User: What surface of the target does this antibody Fv cover? The target is a DUF6898 domain-containing protein from a Rhodospirillales bacterium.

Target sequence: MEYKNVKLRKVYFEFHQVGRARKCVAIDPITGREITMVCAPGYSVSALKKMAARKLAYVIWKDREKRRQT

Starting design: VH: EVQLVESGGGLVQPGGSLRLSCAASGFTIKRREMSWVRQAPGKGLEWVATIDYKPSDTYYLDSVKGRFTISRDSSKNTLYLQMNSLRAEDTAVYYCAPLGSEDLGYWGQGTLVTVSS VL: DIQMTQSPSSLSASVGDRVTITCKASQNIDNYLAWYQQKPGKAPKTLIYLASYLQTGVPSRFSGSGSGTDFTLTISSLQPEDFATYFCLQYKSDKPTFGQGTKVEIK

Backbone model:
Amino acid sequence: MEYKNVKLRKVYFEFHQVGRARKCVAIDPITGREITMVCAPGYSVSALKKMAARKLAYVIWKDREKRRQT
Amino acid sequence: EVQLVESGGGLVQPGGSLRLSCAASGFTIKRREMSWVRQAPGKGLEWVATIDYKPSDTYYLDSVKGRFTISRDSSKNTLYLQMNSLRAEDTAVYYCAPLGSEDLGYWGQGTLVTVSS
Amino acid sequence: DIQMTQSPSSLSASVGDRVTITCKASQNIDNYLAWYQQKPGKAPKTLIYLASYLQTGVPSRFSGSGSGTDFTLTISSLQPEDFATYFCLQYKSDKPTFGQGTKVEIK
């Protein structure tokens, strides 16, 4: 998938407990884009960060594709 | 429409202080890396300061460190530069920008700071 | 800190010429390089981000290439409105730095 080629200089992460659910927010400070992901049980913090960063990369890729098509 | 409007420049004596403002519209500066850039008359562009995702993550040009403070107020969508102990060498037009931005093609018009006796 | 060296500092060219401007970084910056255009008395505007992506509204005669330490801005056929000063910027580090600029003048 082409969004796998999106490289992020840095990504910031926040972890929040909301009731019984844990959520991971990933933020790219260059674009100001962020995503929120529900943390699946059984994954390490490192794995959750990778999953959230990949979702963020997809959102950034979609933004770039939308600009190219206009 | 994406817009950045700098203000607060003026004439000030050496040793004086000024606070610059940069009002952003059409995008939010919250959690975005934001910078001040200056240009002395007839000279090139010089990066001055950056504030990153966390307000405590600030970076400065060595010659302004300890004298200038970058900050933002996310509720007003406004970036600030507090300039203390001003020197003649700080005379420049000051711009704000999200450097490396993919969605902002233009900077604002800048605000002129003149430090003169 | 990362230093950016632009070449040349100035050049003279005619309408229709192919113009090439280079930037060298003192260390690897991947593709975190932008190009800006500034006309006298005006604010800079973005031409290119991430070394090679054209900003919205920038004519296709502008292109950027390179990665790592060596980068090039090319204007394939210079137009009258392209006479300006051009700056590169590295934004890999938390302390961004500009090149000294390249003034493109009418021959």
């Amino acid at each position: 998938m082409e969004y796998k080629n999106v490289k992020l200089r840095k990504v910031y992460f926040e972890f929040h407990q909301v009731g019984r659910a844990r959520k991971c927010v990933a933020i790219d400070p260059i674009t100001g884009r962020e995503i929120t992901m529900v943390c699946a049980p059984g994954y390490s913090v490192s794995a959750l960060k990778k999953m959230a960063a990949r979702k963020l990369a997809y959102v950034i890729w979609k933004d770039r594709e939308k600009r190219r098509q206009t | 429409e994406v817009q950045l409007v700098e203000s607060g420049g003026g004439l000030v004596q050496p040793g004086g202080s000024l606070r610059l403002s940069c009002a952003a519209s059409g995008f939010t500066i919250k959690r975005r890396e934001m910078s001040w850039v200056r240009q002395a008359p007839g000279k090139g562009l010089e990066w001055v300061a950056t504030i990153d995702y966390k307000p405590s993550d600030t970076y400065y040009l060595d010659s302004v460190k300890g004298r200038f403070t970058i900050s933002r107020d996310s509720s007003k969508n406004t970036l600030y530069l507090q300039m203390n102990s001003l020197r003649a060498e700080d005379t420049a037009v000051y711009y704000c920008a999200p450097l490396g931005s993919e969605d902002l093609g233009y900077w604002g018009q800048g605000t002129l700071v003149t430090v003169s006796s | 800190d990362i230093q950016m060296t632009q070449s040349p500092s100035s050049l003279s060219a005619s309408v229709g010429d192919r113009v090439t401007i280079t930037c060298k970084a003192s260390q690897n910056i991947d593709n975190y390089l932008a190009w800006y255009q500034q006309k006298p008395g005006k604010a800079p505007k973005t031409l290119i981000y991430l070394a090679s992506y054209l900003q919205t509204g920038v004519p296709s005669r502008f292109s950027g290439s390179g990665s790592g330490t060596d980068f090039t801005l090319t204007i394939s056929s210079l137009q009258p409105e392209d006479f300006a000063t051009y700056f590169c910027l590295q934004y890999k580090s938390d302390k961004p730095t500009f090149g000294q600029g390249t003034k493109v003048e009418i021959k």

Expert: It covers a strand face bearing Lys10, Tyr12, Glu14, Ile27 and Glu34, loops holding Arg9 and Pro29 to Thr31, and a helix presenting Arg64 and Arg67. All structures and outcomes here are computed, and none is measured. Numbering runs sequentially along each chain; H: and L: mark the binder's heavy and light chains, and unprefixed residues are the target's. Each step is compared with the working design, the best so far.

User: Is predicted binding enhanced by L:Y53K+L:T56D?

Expert: No, diminished. L:Tyr53 only grazes Arg64, and lysine puts a positive charge beside that arginine, which probably repels it. Position L:56 stays at the fringe of Arg67 with either residue. The edits are not tested separately, and neither is kept.

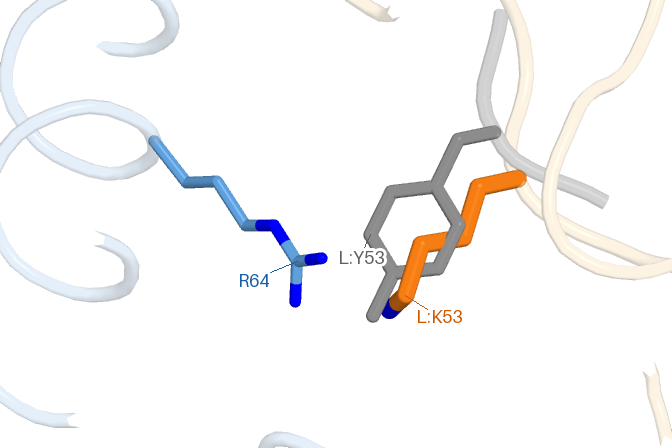
L:Y53K beside Arg64, with the old side chain gray, the new one orange and target residues blue. Throughout, dashed lines are the polar contacts of just the one model drawn; the description keeps to bonds found in a majority of the models.

User: What does H:Y53R do to predicted affinity?

Expert: It reduces it. H:Tyr53, in CDR-H2, lies against Tyr12, Glu14 and Ile27 and hydrogen-bonds to Glu14. Arginine forms a salt bridge with Glu14 and still touches Tyr12, but leaves Ile27. The charge pair apparently cannot replace the lost packing, even with new light-chain bonds to Arg9 and Arg67.

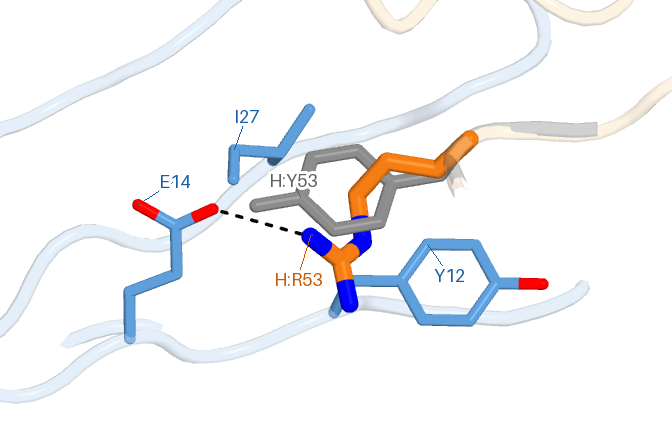
H:Y53R with Tyr12, Glu14 and Ile27.

User: Is H:Y53L a stronger or weaker binder than the working design?

Expert: Stronger, by prediction, and it becomes the working design. Leucine gives up Glu14 but nestles against Tyr12, Ile27 and now Pro29. Nearby, H:Asp52 reaches Pro29 and H:Lys54 and H:Asp57 engage Tyr12, although H:Glu33 loses its bridge to Lys10. This suggests that a compact nonpolar side chain suits the hydrophobic patch better than one reaching for the acid.

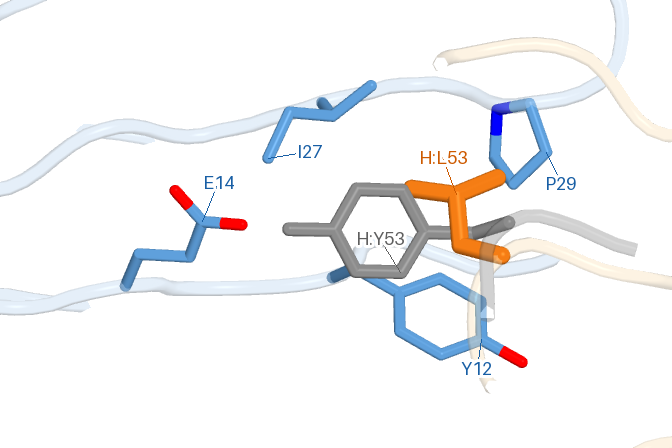
H:Y53L with Tyr12, Glu14, Ile27 and Pro29.

User: Should H:L53Y+L:D30K be considered a downgrade?

Expert: Yes, a predicted downgrade. Tyrosine recovers Glu14 but lets go of Pro29, while H:Lys54 and H:Asp57 lose their contacts with Tyr12. L:Asp30 only skims Lys7, and lysine there finds no lasting partner. The previous step suggests the reversal alone could explain the drop, so the lysine's share is unknown.

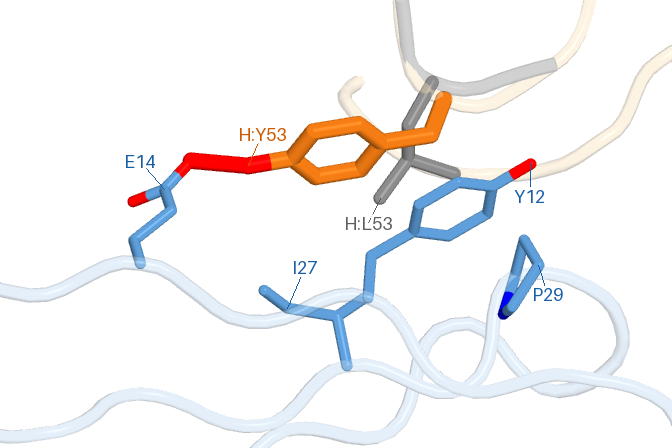
H:L53Y with Tyr12, Glu14, Ile27 and Pro29.

User: Up, down or flat: binding after H:D52E+L:D94S?

Expert: Down, in the model. The longer acid at H:52 bridges to Arg9 as well as Lys10 and retains Tyr12, but slips off Pro29. Serine at L:94 forfeits a salt bridge to Lys10 and gains nothing. Either loss could be responsible.

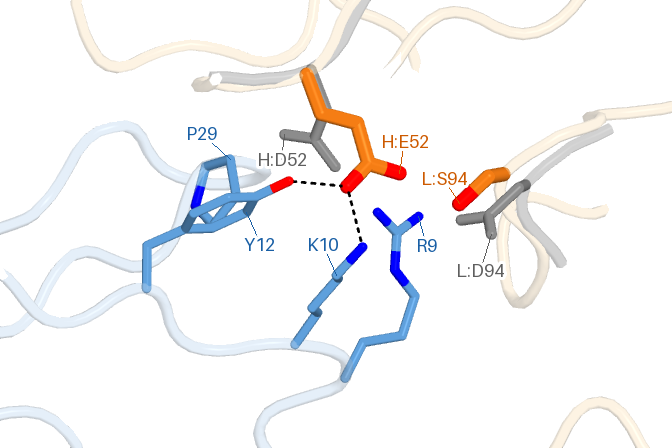
H:D52E+L:D94S with Arg9, Lys10, Tyr12 and Pro29.

User: Does H:E33A+L:L50V enhance binding?

Expert: Yes, it is predicted to, and both edits carry forward. Alanine at H:33 drops the salt bridge to Arg9 but preserves the packing and backbone hydrogen bond with Pro29. Valine at L:50 rests against Arg64, which leucine hardly reached. Elsewhere H:Tyr59 bonds to Lys10 and CDR-L1 settles against Lys7, while other light-chain bonds to Arg9 and Arg67 disappear. The glutamate seems dispensable, but neither edit can be credited alone.

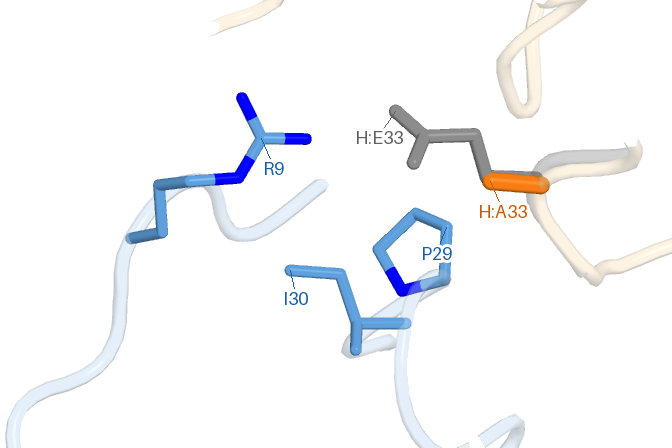
H:E33A with Arg9, Pro29 and Ile30.

User: What does H:E102M+L:Y53R do to affinity?

Expert: It lowers predicted affinity. H:Glu102, in CDR-H3, pairs with Arg64 and Arg67; methionine trades those bridges for packing along the helix and a backbone bond to Arg67. L:Tyr53 by now leans on Arg64 and Arg68, whereas arginine bridges to Glu65 but sits near the like-charged Arg68. Removing an acid and adding a base plausibly suits this arginine-rich helix poorly, despite new salt bridges from H:Asp103.

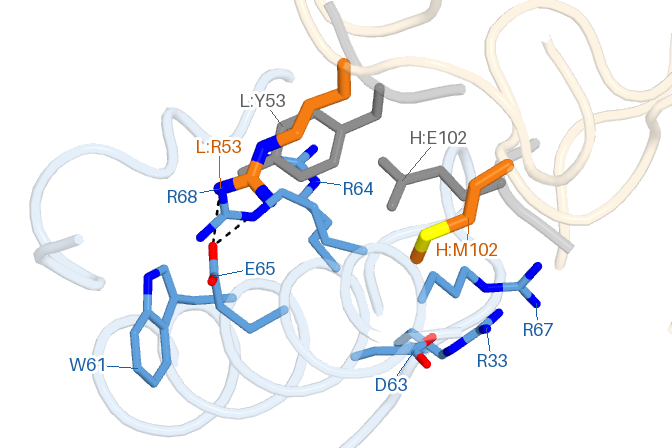
H:E102M+L:Y53R with target residues including Arg64, Glu65, Arg67 and Arg68.

User: Is H:K54R stronger or weaker than the working design?

Expert: Neither; it is modelled as about on par, and lysine stays. Both long, basic side chains lie against Tyr12, and arginine adds no new contact.

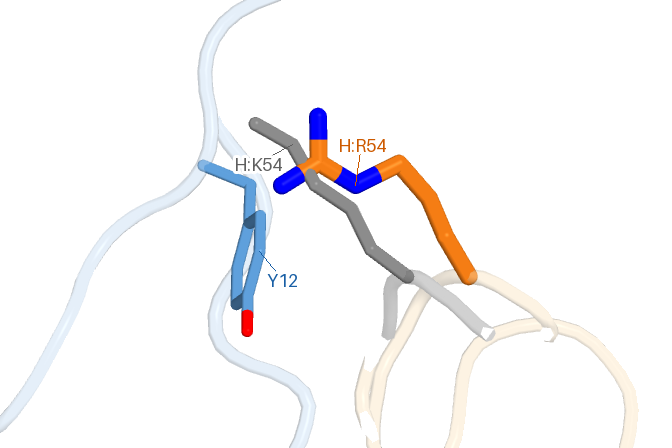
H:K54R with Tyr12.

User: Is H:A33L+L:Y49L a downgrade?

Expert: No, the prediction is essentially a lateral move, and the pair is not kept. Leucine at H:33 holds Pro29 just as alanine does. The framework residue L:Tyr49 only brushes Arg67, so its replacement has little to lose. CDR-H2 sheds some contacts with Tyr12 and Pro29, perhaps offset by new bonds elsewhere to Arg9 and Arg33.

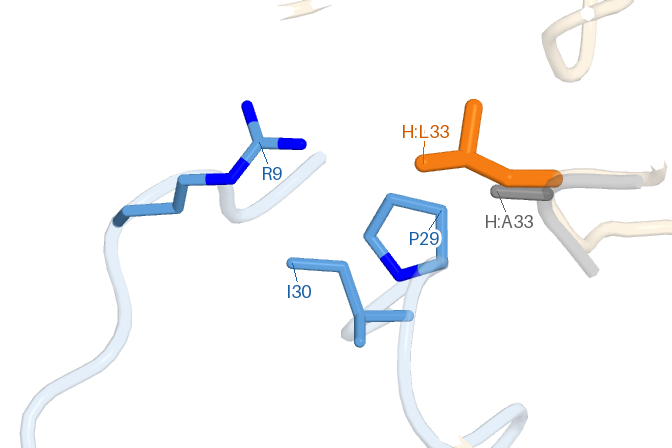
H:A33L with Arg9, Pro29 and Ile30.

User: Up, down or flat after H:A33V+L:D94E?

Expert: Far down, as computed. Valine keeps the hold on Pro29 and adds Ile30. L:Asp94 at this point bridges to both Arg9 and Lys10, while glutamate retains only Lys10. L:Tyr32 also stops packing against Arg9, and H:Asp52 against Pro29. A looser grip on Arg9 may contribute, as may valine's branching next to the backbone, but the contacts do not fully explain so large a fall.

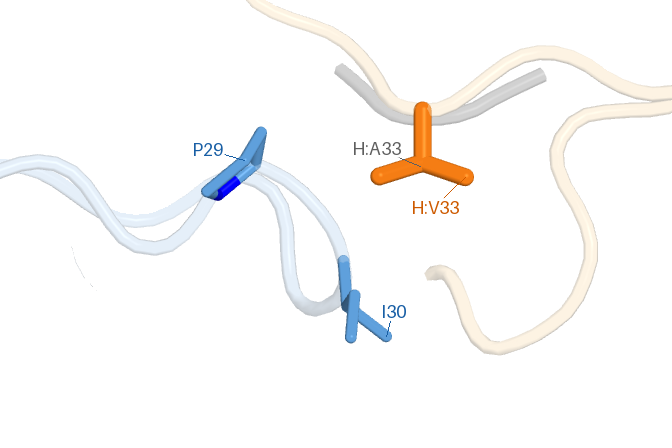
H:A33V with Pro29 and Ile30.

User: Is binding enhanced by H:K54V?

Expert: No, predicted binding is essentially unaltered, so lysine remains. Valine touches Tyr12 too, which suggests this position needs neither length nor positive charge.

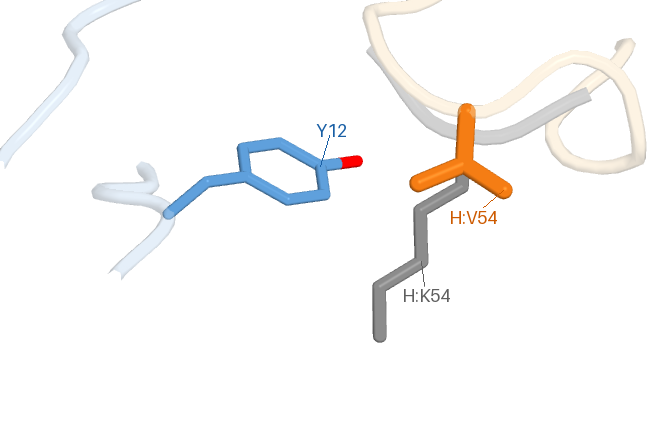
H:K54V with Tyr12.

User: What does H:A33M do to affinity?

Expert: It leaves predicted affinity about where it is, and alanine stays. Methionine maintains the backbone bond and packing with Pro29 and also reaches Ile30, to no evident benefit. Bulk alone at H:33 is therefore unlikely to explain the drop with the valine pair.

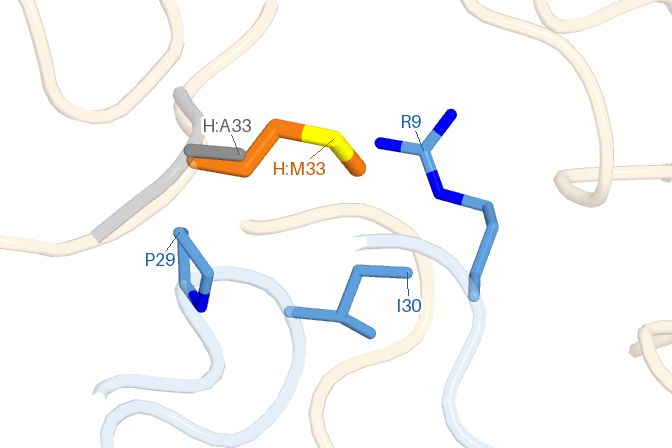
H:A33M with Arg9, Pro29 and Ile30.

User: Is H:S101L+L:K92W a stronger or weaker binder?

Expert: Weaker, according to the prediction. Serine at H:101 scarcely meets Ile30, and leucine merely skirts Ile30 and Thr31. Tryptophan at L:92 keeps the backbone bond to Arg9 and adds packing there. However, H:Glu102 loses its bridge to Arg67 and L:Ser93 its bond to Arg9, so the larger side chains may unsettle their neighbors.

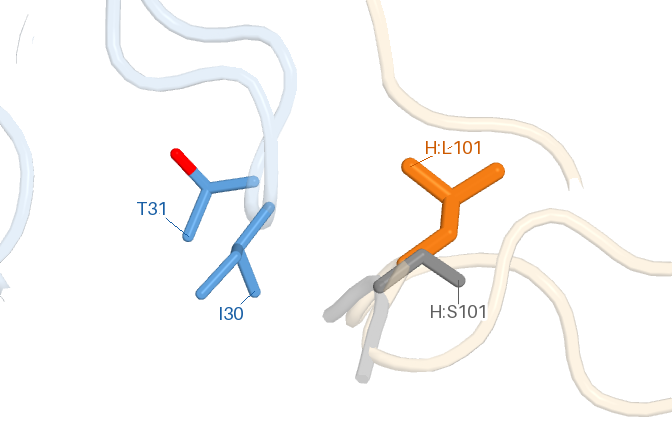
H:S101L with Ile30 and Thr31.

User: Should H:D52S+L:Y32F count as a downgrade?

Expert: No, it is a predicted upgrade, and both edits enter the working design. Serine at H:52 exchanges the Lys10 salt bridge and packing on Tyr12 and Pro29 for a hydrogen bond to Tyr12. Phenylalanine at L:32 lacks the hydroxyl that bonded to the backbone of Lys7 and Arg9, but its ring lies along Lys7, Leu8 and Arg9. L:Tyr91 also regains its backbone bond to Arg9. A closer fit to this loop may outweigh the lost polar contacts, though the two edits' effects cannot be separated.

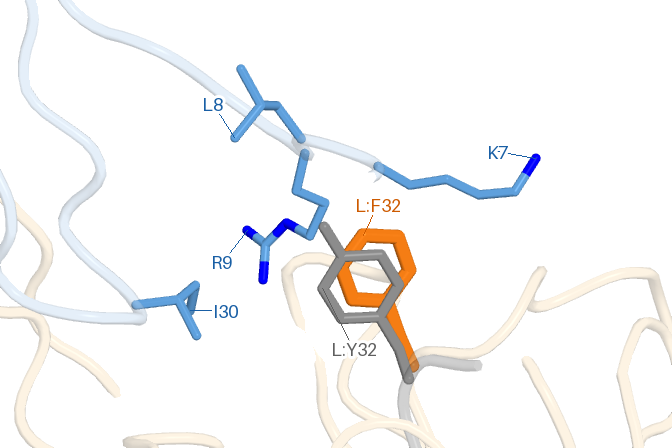
L:Y32F with Lys7, Leu8, Arg9 and Ile30.

User: Up, down or flat with L:S93L?

Expert: Flat, in the model, so serine stays. Its backbone bond to Arg9 disappears, and leucine makes only glancing contact. CDR-L3 holds Arg9 through other residues too, which may cushion the loss.

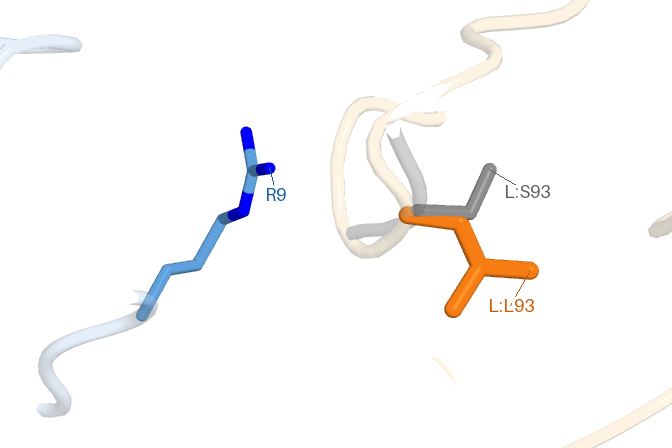
L:S93L with Arg9.

User: Which design is best overall?

Expert: The one carrying H:E33A+H:D52S+H:Y53L+L:Y32F+L:L50V. It is predicted to bind far better than the start, and its interface is modelled with confidence.

Final design: VH: EVQLVESGGGLVQPGGSLRLSCAASGFTIKRRAMSWVRQAPGKGLEWVATISLKPSDTYYLDSVKGRFTISRDSSKNTLYLQMNSLRAEDTAVYYCAPLGSEDLGYWGQGTLVTVSS VL: DIQMTQSPSSLSASVGDRVTITCKASQNIDNFLAWYQQKPGKAPKTLIYVASYLQTGVPSRFSGSGSGTDFTLTISSLQPEDFATYFCLQYKSDKPTFGQGTKVEIK

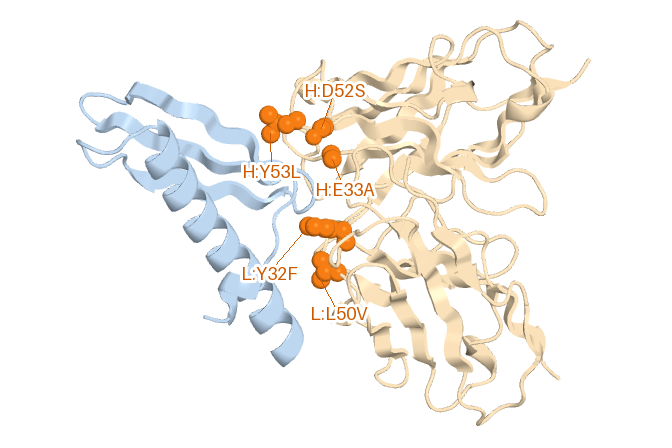
The whole final complex, with the target pale blue, the binder pale orange and side chains that differ from the start as orange spheres.

User: What does this target want from a binder?

Expert: The predictions most clearly favor a compact hydrophobic residue at H:53, with leucine covering Tyr12, Ile27 and Pro29 in preference to tyrosine or arginine. Beside it, H:33 makes a backbone bond to Pro29, for which alanine suffices and methionine is tolerated. H:54 accepts lysine, arginine or valine against Tyr12.

On evidence from paired edits, they also favor serine at H:52 bonding to Tyr12, phenylalanine at L:32 along Lys7 to Arg9, and valine at L:50 against Arg64. They support keeping L:Asp94 for Arg9 and Lys10, and H:Glu102 for Arg64 and Arg67. The CDR-L3 backbone also holds Arg9, and H:Arg31 bridges to Glu14 and Glu34, though that arginine is never varied.

They disfavor positive charge at L:53 facing the basic helix, the bulky pair at H:101 and L:92, and above all valine at H:33 combined with glutamate at L:94.